# Mutations in a minibinder for a Serratia Rap1a immunity protein

The site on this target, a Rap1a immunity protein domain-containing protein from Serratia, posed a mixed chemical problem. A binder had to cover a tryptophan and several aliphatic side chains while accommodating neighbouring polar groups that would otherwise bond to water. All structures and binding effects described here were inferred by computation, not observed.

Target sequence: MMKMLFMGTMSLIALSFSSMAFADANLTNPTGEDLVNWDNAAKRVLSGKQAGDDSDLAWVSAGFISGIVSANNGVTFCTKSKVSLLQSSAVVRKYLDDNPGKWKERAGVIINNAMSESFPCYEYIPKRN

Starting binder, 78 residues: SQKLSKSQKSSIAFKLYVYKGDNPDASLDDIAEMVFDKIKDVDFDDELEEKIRKAFKKAVKNGGDNVGLAILAEMMKV

Co-folded model of the target and the binder:
Amino acid sequence: MMKMLFMGTMSLIALSFSSMAFADANLTNPTGEDLVNWDNAAKRVLSGKQAGDDSDLAWVSAGFISGIVSANNGVTFCTKSKVSLLQSSAVVRKYLDDNPGKWKERAGVIINNAMSESFPCYEYIPKRN
Amino acid sequence: SQKLSKSQKSSIAFKLYVYKGDNPDASLDDIAEMVFDKIKDVDFDDELEEKIRKAFKKAVKNGGDNVGLAILAEMMKV
């Protein structure tokens, strides 16, 4: 047990090679701020400026956004064609940038609300309410 | 040929996944070439490129609804 934790610490070195990255990802209760941090890491990876755990955070972002889209597309929002990860990420990031008061809200709720705003399931929604 | 770190494998896999999603009409070979052209910290020789192309193609063929995770998993074997 102690040797396992020291390989994880130390290993935190080896677990730290993978699992400190995931511990830093706040996977238990992610928020809008976590989405912003993950998106920043993904953009650093795509631009060749990755450092530290950026590629792990990029994958966390991809998995989390893709999971919400897989669960809710055709239910709470409706894309008419397949939407790429880049398109989904851009929709979510713009929503967060436009709504700084929501950065403490749950990441899954934010993704669903951002996608619902951009991809409603029908074109005429009464504006009342 | 150059041996890739885990971090390099992860970032290459992420770029392959993103570029595939953003270029739905491109061939997998074209997507791989786009990714190789963007990476300056790896000296790609023909052997390393072939290994990555094989991993990428295998992941796309077998990945089903989880192609991103399949790309990552196959790249970790490179």

The binder lay with its first helix across target A42, V45, L46, A58, W59, L85 and L86, all helical residues, with target Q50, K82 and S84 in nearby loops. Every mutation below was made in the binder.

Round 1. S11D and Y17F changed the first helix, where S11 had grazed target V45, Q50 and S55, and Y17 had rested on target W59 and L85. For this pair, the model expected binding to fall sharply, and the starting design was retained. D11 hydrogen-bonded to target Q50 and S55, and F17 kept the tyrosine's packing partners. These reasonable-looking contacts did not explain the loss.

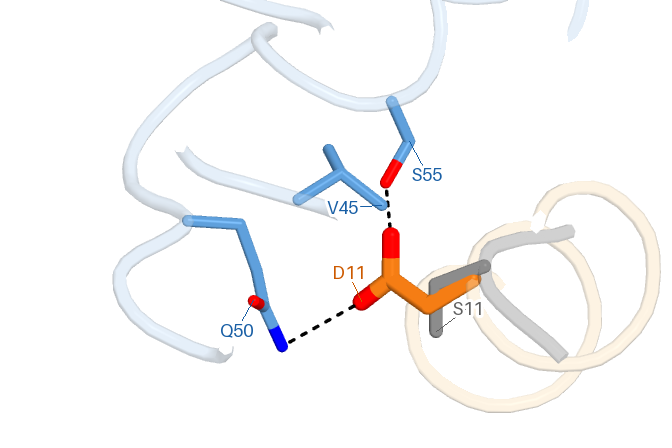
S11D beside target V45, Q50 and S55, with the old side chain in gray, the new one in orange and target residues in blue. Only one of the repeated predictions is pictured each time, with dashes for its possible hydrogen bonds; the description keeps to bonds found in a majority of the models.

Round 2. S7D and S11D replaced two first-helix serines, both in light contact with target S55. When they were introduced into the starting design, predicted binding improved, and both were carried forward. D7 packed against target S55, D11 again bonded to target Q50 and S55, and binder Y17 gained a hydrogen bond to target S66. Carboxylates may have suited these hydrogen-bond donors, although neither mutation could be credited separately.

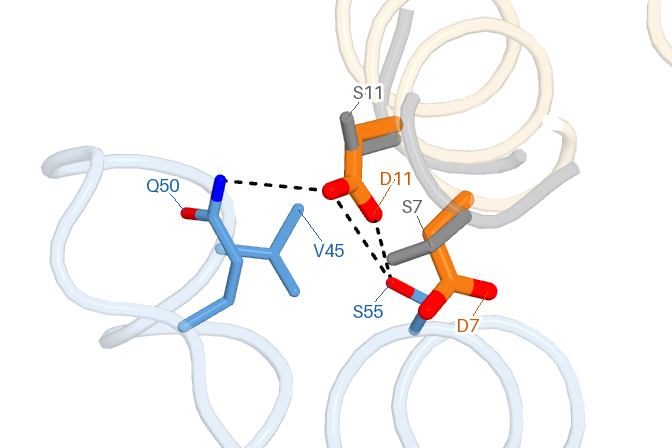
S11D and S7D with target V45, Q50 and S55.

Round 3. Y17F, G21D and I39Q were made together. Y17 had contacted target W59, L85 and S66, G21 had brushed target S84, and I39, in a loop, had no steady contact. With these mutations, the binder was predicted to grip the target better, and it became the best design so far. F17 kept the hydrophobic packing without the S66 bond, and Q39 only grazed target Q50. D21 packed on target S84 and hydrogen-bonded to the backbone of target L85, a plausible but unisolated source of the gain. Both mutations from round 1 were now present, so neither was inherently unsuitable.

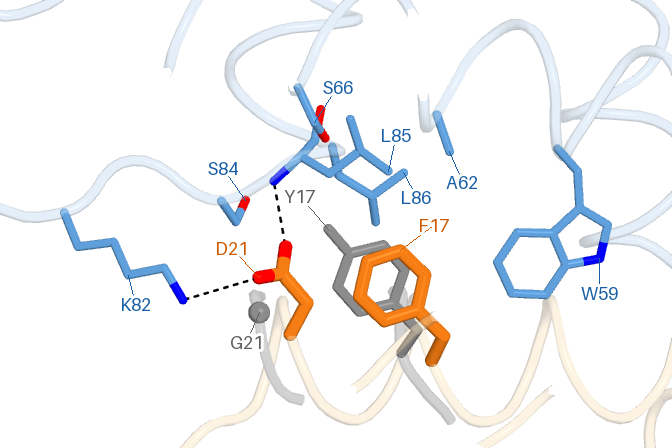
Y17F and G21D with target W59, S66, K82, S84 and L85.

Round 4. F14Y and D22P altered the first helix. F14 had sat among target A42, V45, L46, A58 and W59, while D22 had bonded to target S84 and packed on target L86. The pair yielded a looser binder in the model and was discarded. Y14 kept the same neighbours, but P22 merely packed on S84, and both it and binder V18 were left without contact to L86. Proline offers no side-chain hydrogen bond and may have distorted the helix.

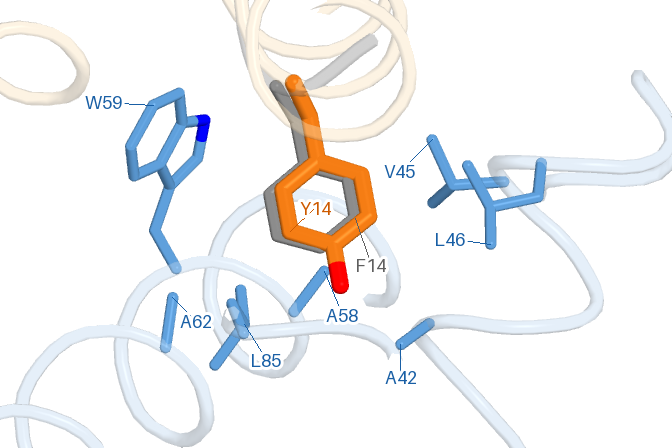
F14Y among target A42, V45, L46, A58 and W59.

Round 5. F14Y was made alone, at the same position in the hydrophobic patch. The model suggested that it left affinity about where it had been, and F14 was retained. Tyrosine reproduced the phenylalanine's contacts, so the added hydroxyl seemed tolerable. This pointed to D22P as the likely liability in round 4.

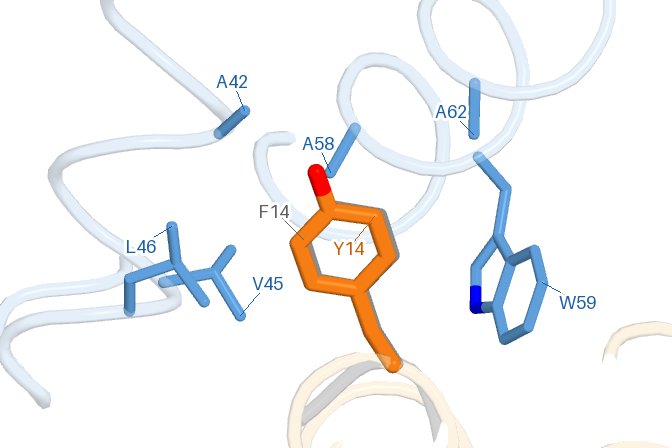
F14Y alone, with target A42, V45, L46, A58 and W59.

Round 6. D11T, F14I and F17V replaced the aspartate bonded to target Q50 and S55 and both phenylalanines flanking target W59. The model expected binding to fall steeply, and the mutations were dropped. T11 made only faint contacts, and I14 and V17 packed on W59 alone. The shorter, β-branched side chains probably covered too little of the patch, and they also favour helices less. Their individual costs were not resolved.

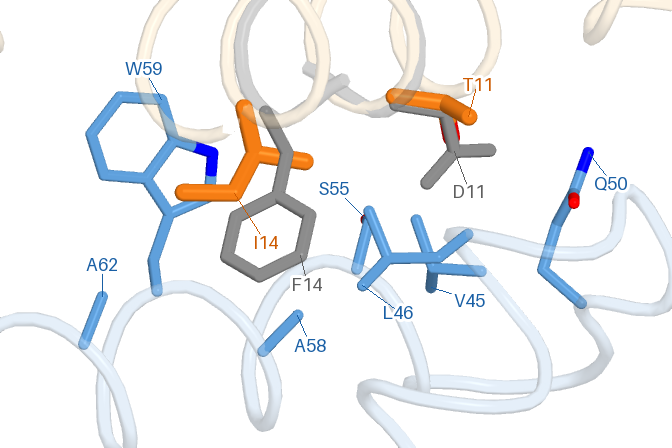
F14I and D11T with target V45, L46, Q50, S55, A58 and W59.

Round 7. D41S changed a loop residue that had only skimmed target Q50. When it was introduced into the best design so far, predicted binding was essentially unchanged, and it was not kept. S41 made no steady contact, suggesting that this peripheral position contributed little.

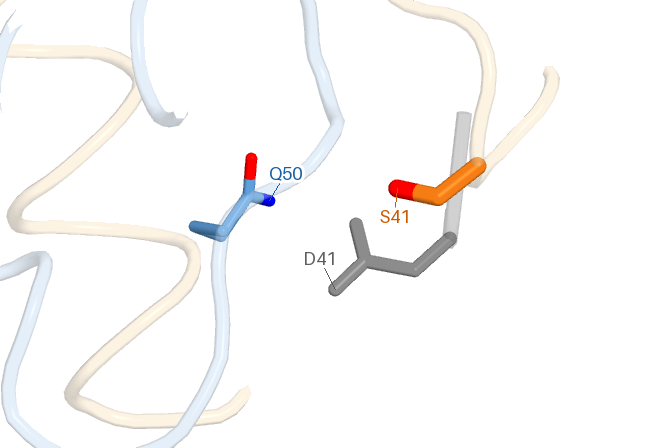
D41S near target Q50.

Round 8. D11G removed a side chain that had packed on target V45 and Q50 and bonded to target Q50 and S55. With it, the binder was predicted to grip about as well as before, and D11 stayed. G11 hardly met these residues, while the backbone of binder D7 gained a hydrogen bond to Q50. The bonds made by D11 were apparently dispensable or replaceable, perhaps because exposed polar groups can bond to water instead.

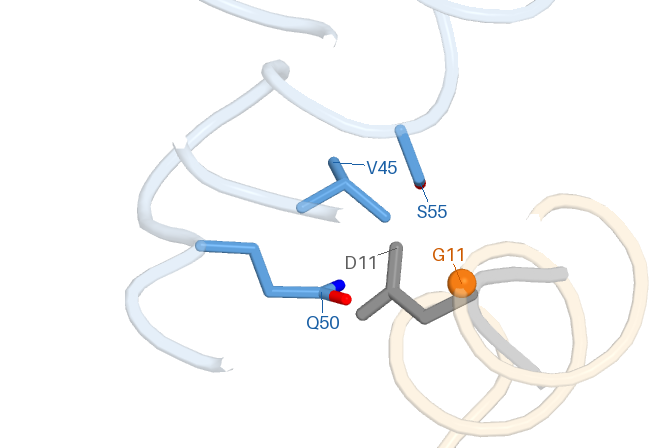
D11G with target V45, Q50 and S55.

Round 9. D21Q and K38V were combined. D21 had engaged target S84 and the L85 backbone, and K38, in the second helix, had lightly touched target L46 and G48. The pair yielded a binder with lower predicted affinity and was set aside. Q21 kept the aspartate's contacts, V38 packed on target S47, and binder Y19 reached target L46, but binder D22 lost its bond to S84. That loss, or the removal of negative charge near target K82, may have outweighed the new packing.

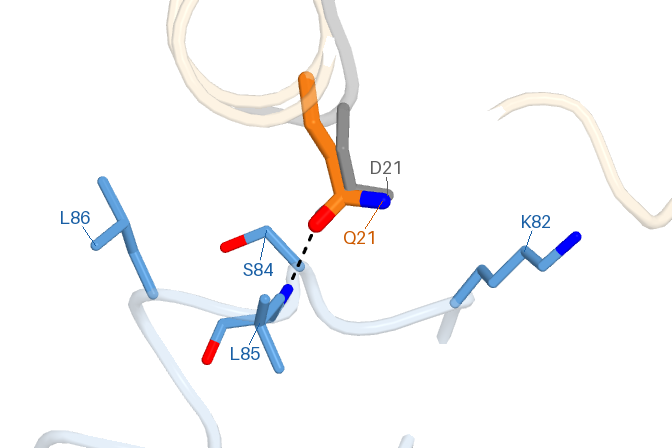
D21Q with target K82, S84, L85 and L86.

Round 10. D11Y and F17L replaced the aspartate bonded to target Q50 and S55 and the ring lying on target W59 and L85. The model suggested that they left affinity lower than before, and neither was adopted. Y11 packed on target V45 and Q50 without hydrogen bonds, and L17, like V17 earlier, missed L85. Since glycine had been tolerated at position 11, the missing ring at 17 or the added bulk at 11 seemed likelier causes than the lost bonds.

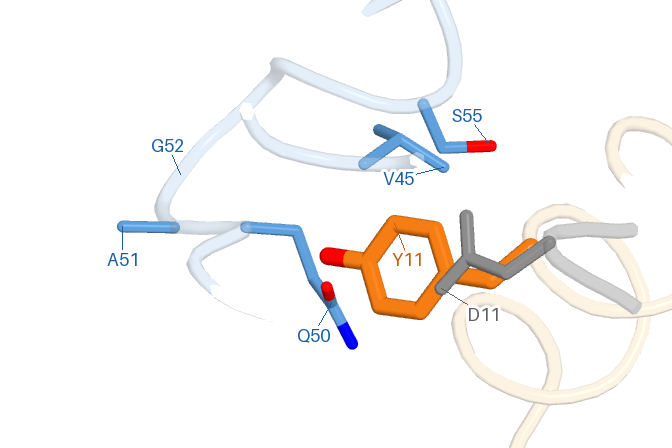
D11Y with target V45, Q50, A51, G52 and S55.

Round 11. K38V was made alone, replacing the lysine that had grazed target L46 and G48. The model expected binding to rise, and this became the best design so far. V38 packed on target S47 and binder Y19 on target L46, although binder D11 lost its bond to target Q50. A compact, uncharged side chain probably fitted this edge better than a flexible lysine. The result implicated D21Q in the decline of round 9.

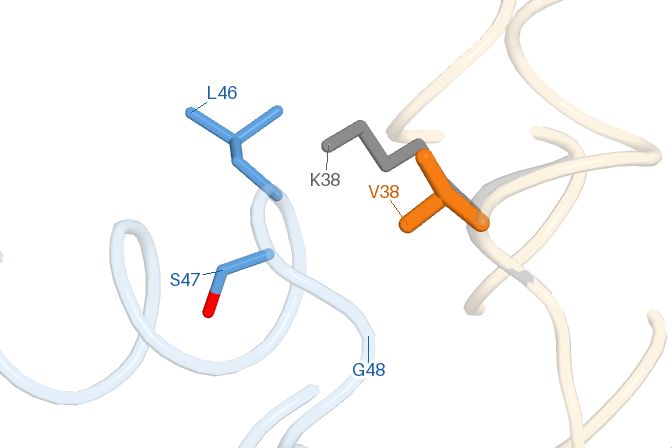
K38V with target L46, S47 and G48.

Round 12. F14A and G68D changed the central first-helix phenylalanine and a fourth-helix glycine that had just reached target W59. When they were introduced, predicted binding was greatly weakened, and they were discarded. The binder shifted position, leaving A14 against target Q87 and D68 faintly touching it. Removing the ring probably cost the interface its anchor, though a charge beside W59 may also have contributed.

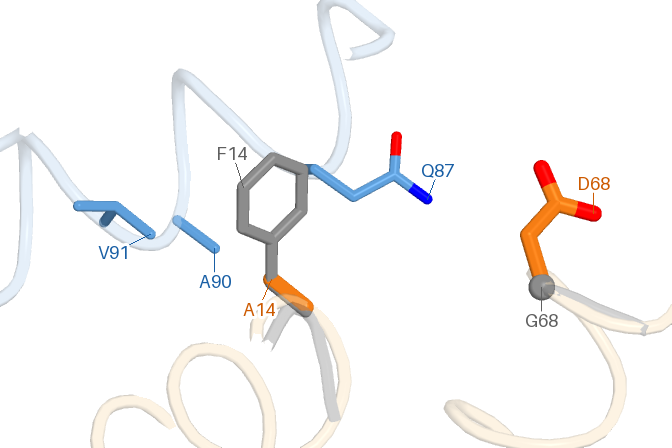
F14A and G68D with target Q87, A90 and V91, the previous binder overlaid on the new pose.

Round 13. D11S, D21Q and D22E replaced three first-helix aspartates. D11 had bonded to target S55, D21 now had a salt bridge with target K82, and D22 had contacted target S84 and L86. With these mutations, the modelled grip was about the same, and the aspartates were retained. S11 packed only on target Q50. Q21 lost the salt bridge but kept the bond to the target L85 backbone, and E22 preserved both contacts of D22. Unlike in round 9, the S84 bond survived alongside Q21, which may explain why glutamine was tolerated here.

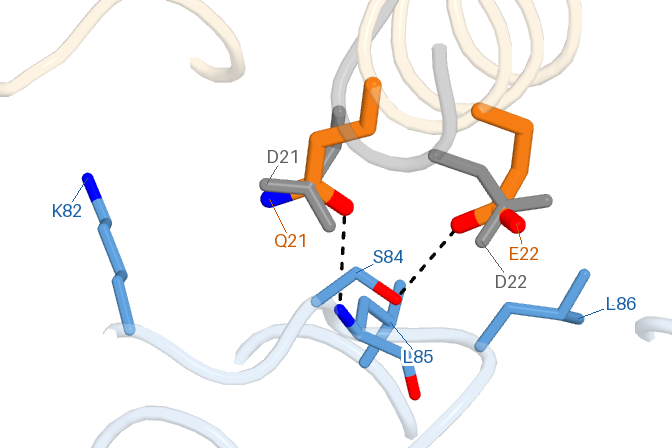
D21Q and D22E with target K82, S84, L85 and L86.

Round 14. D22Q neutralised the residue that had bonded to target S84 and packed on target L86. It yielded a looser binder in the model and was not kept. Q22 still met L86 but lost the hydrogen bond, and binder V18 lost contact with L86. Together with the proline and glutamate variants, this suggested a preference for a carboxylate, which accepts hydrogen bonds more strongly than an amide.

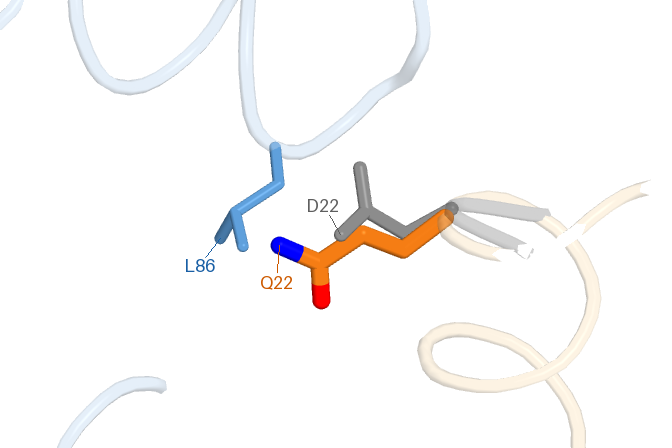
D22Q with target L86, the previous binder overlaid on the new pose.

Round 15. A13Q enlarged a first-helix residue in slight contact with target W59. The model suggested that it left affinity far lower than before, and A13 was retained. Q13 packed on W59, but binder L72 lost that contact, binder V38 left target S47, and binder S10 lost its bond to target S55. Binder D7 also lay near the like charge of target D56. The longer, polar side chain probably crowded the tryptophan and disturbed the surrounding fit.

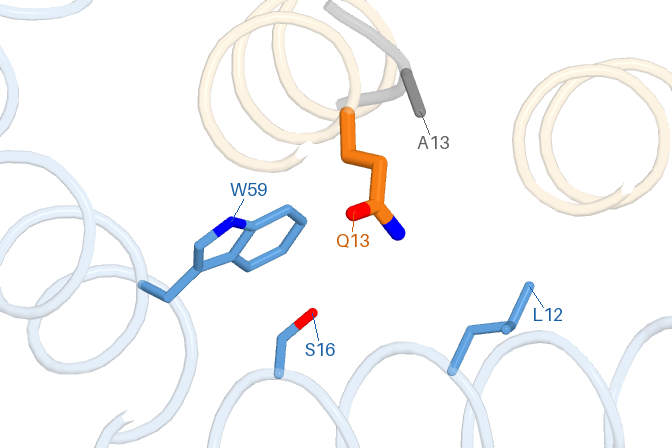
A13Q with target L12, S16 and W59, the previous binder overlaid on the new pose.

Round 16. Y19M and L72P replaced a first-helix tyrosine that had packed on target L46 and bonded to its backbone, and a fourth-helix leucine resting on target W59. The model expected binding to hold, and the pair was not adopted. M19 had no steady contact, while P72 still packed on W59 despite proline's tendency to break helices. The Y19 contacts thus appeared nonessential, although offsetting effects could not be excluded.

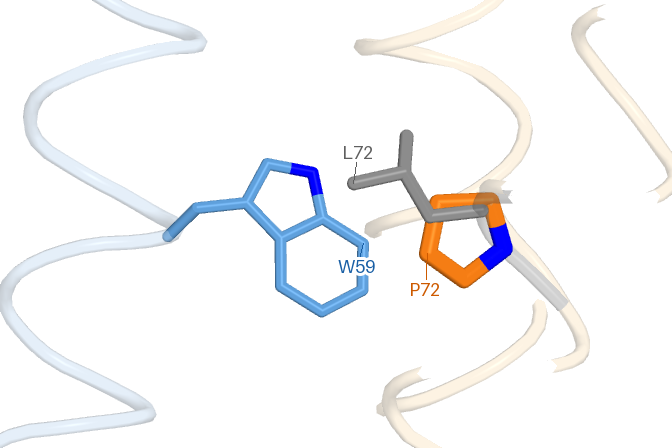
L72P beside target W59.

The best design overall came from round 11 and carried S7D, S11D, Y17F, G21D, K38V and I39Q. It was predicted to bind far better than the starting design, with a confidently modelled interface.

Final binder: SQKLSKDQKSDIAFKLFVYKDDNPDASLDDIAEMVFDVQKDVDFDDELEEKIRKAFKKAVKNGGDNVGLAILAEMMKV

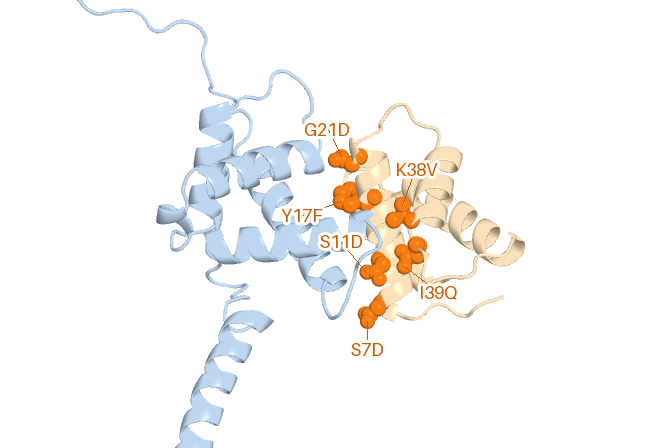
The final complex, with the target in pale blue, the binder in pale orange and side chains that differ from the start as orange spheres.

The predictions favoured an interface built on the binder's first helix. Position 14 suited phenylalanine or tyrosine, covering the target patch from A42 to W59, and position 17 suited a ring spanning target W59 and L85. Binder S10 bonded to target S55 and W59, and binder K15 and V18 covered target L46, though none was varied. At the edges, the model favoured a carboxylate at 22 for target S84, aspartate at 21 near target K82 and the L85 backbone, and valine over lysine at 38 beside target S47. Position 11 tolerated small residues as well as aspartate. The changes to avoid were replacing the small alanine at 13 with a long polar side chain, removing the carboxylate at 22 and, judging from combined mutations, exchanging the rings at 14 or 17 for aliphatic side chains.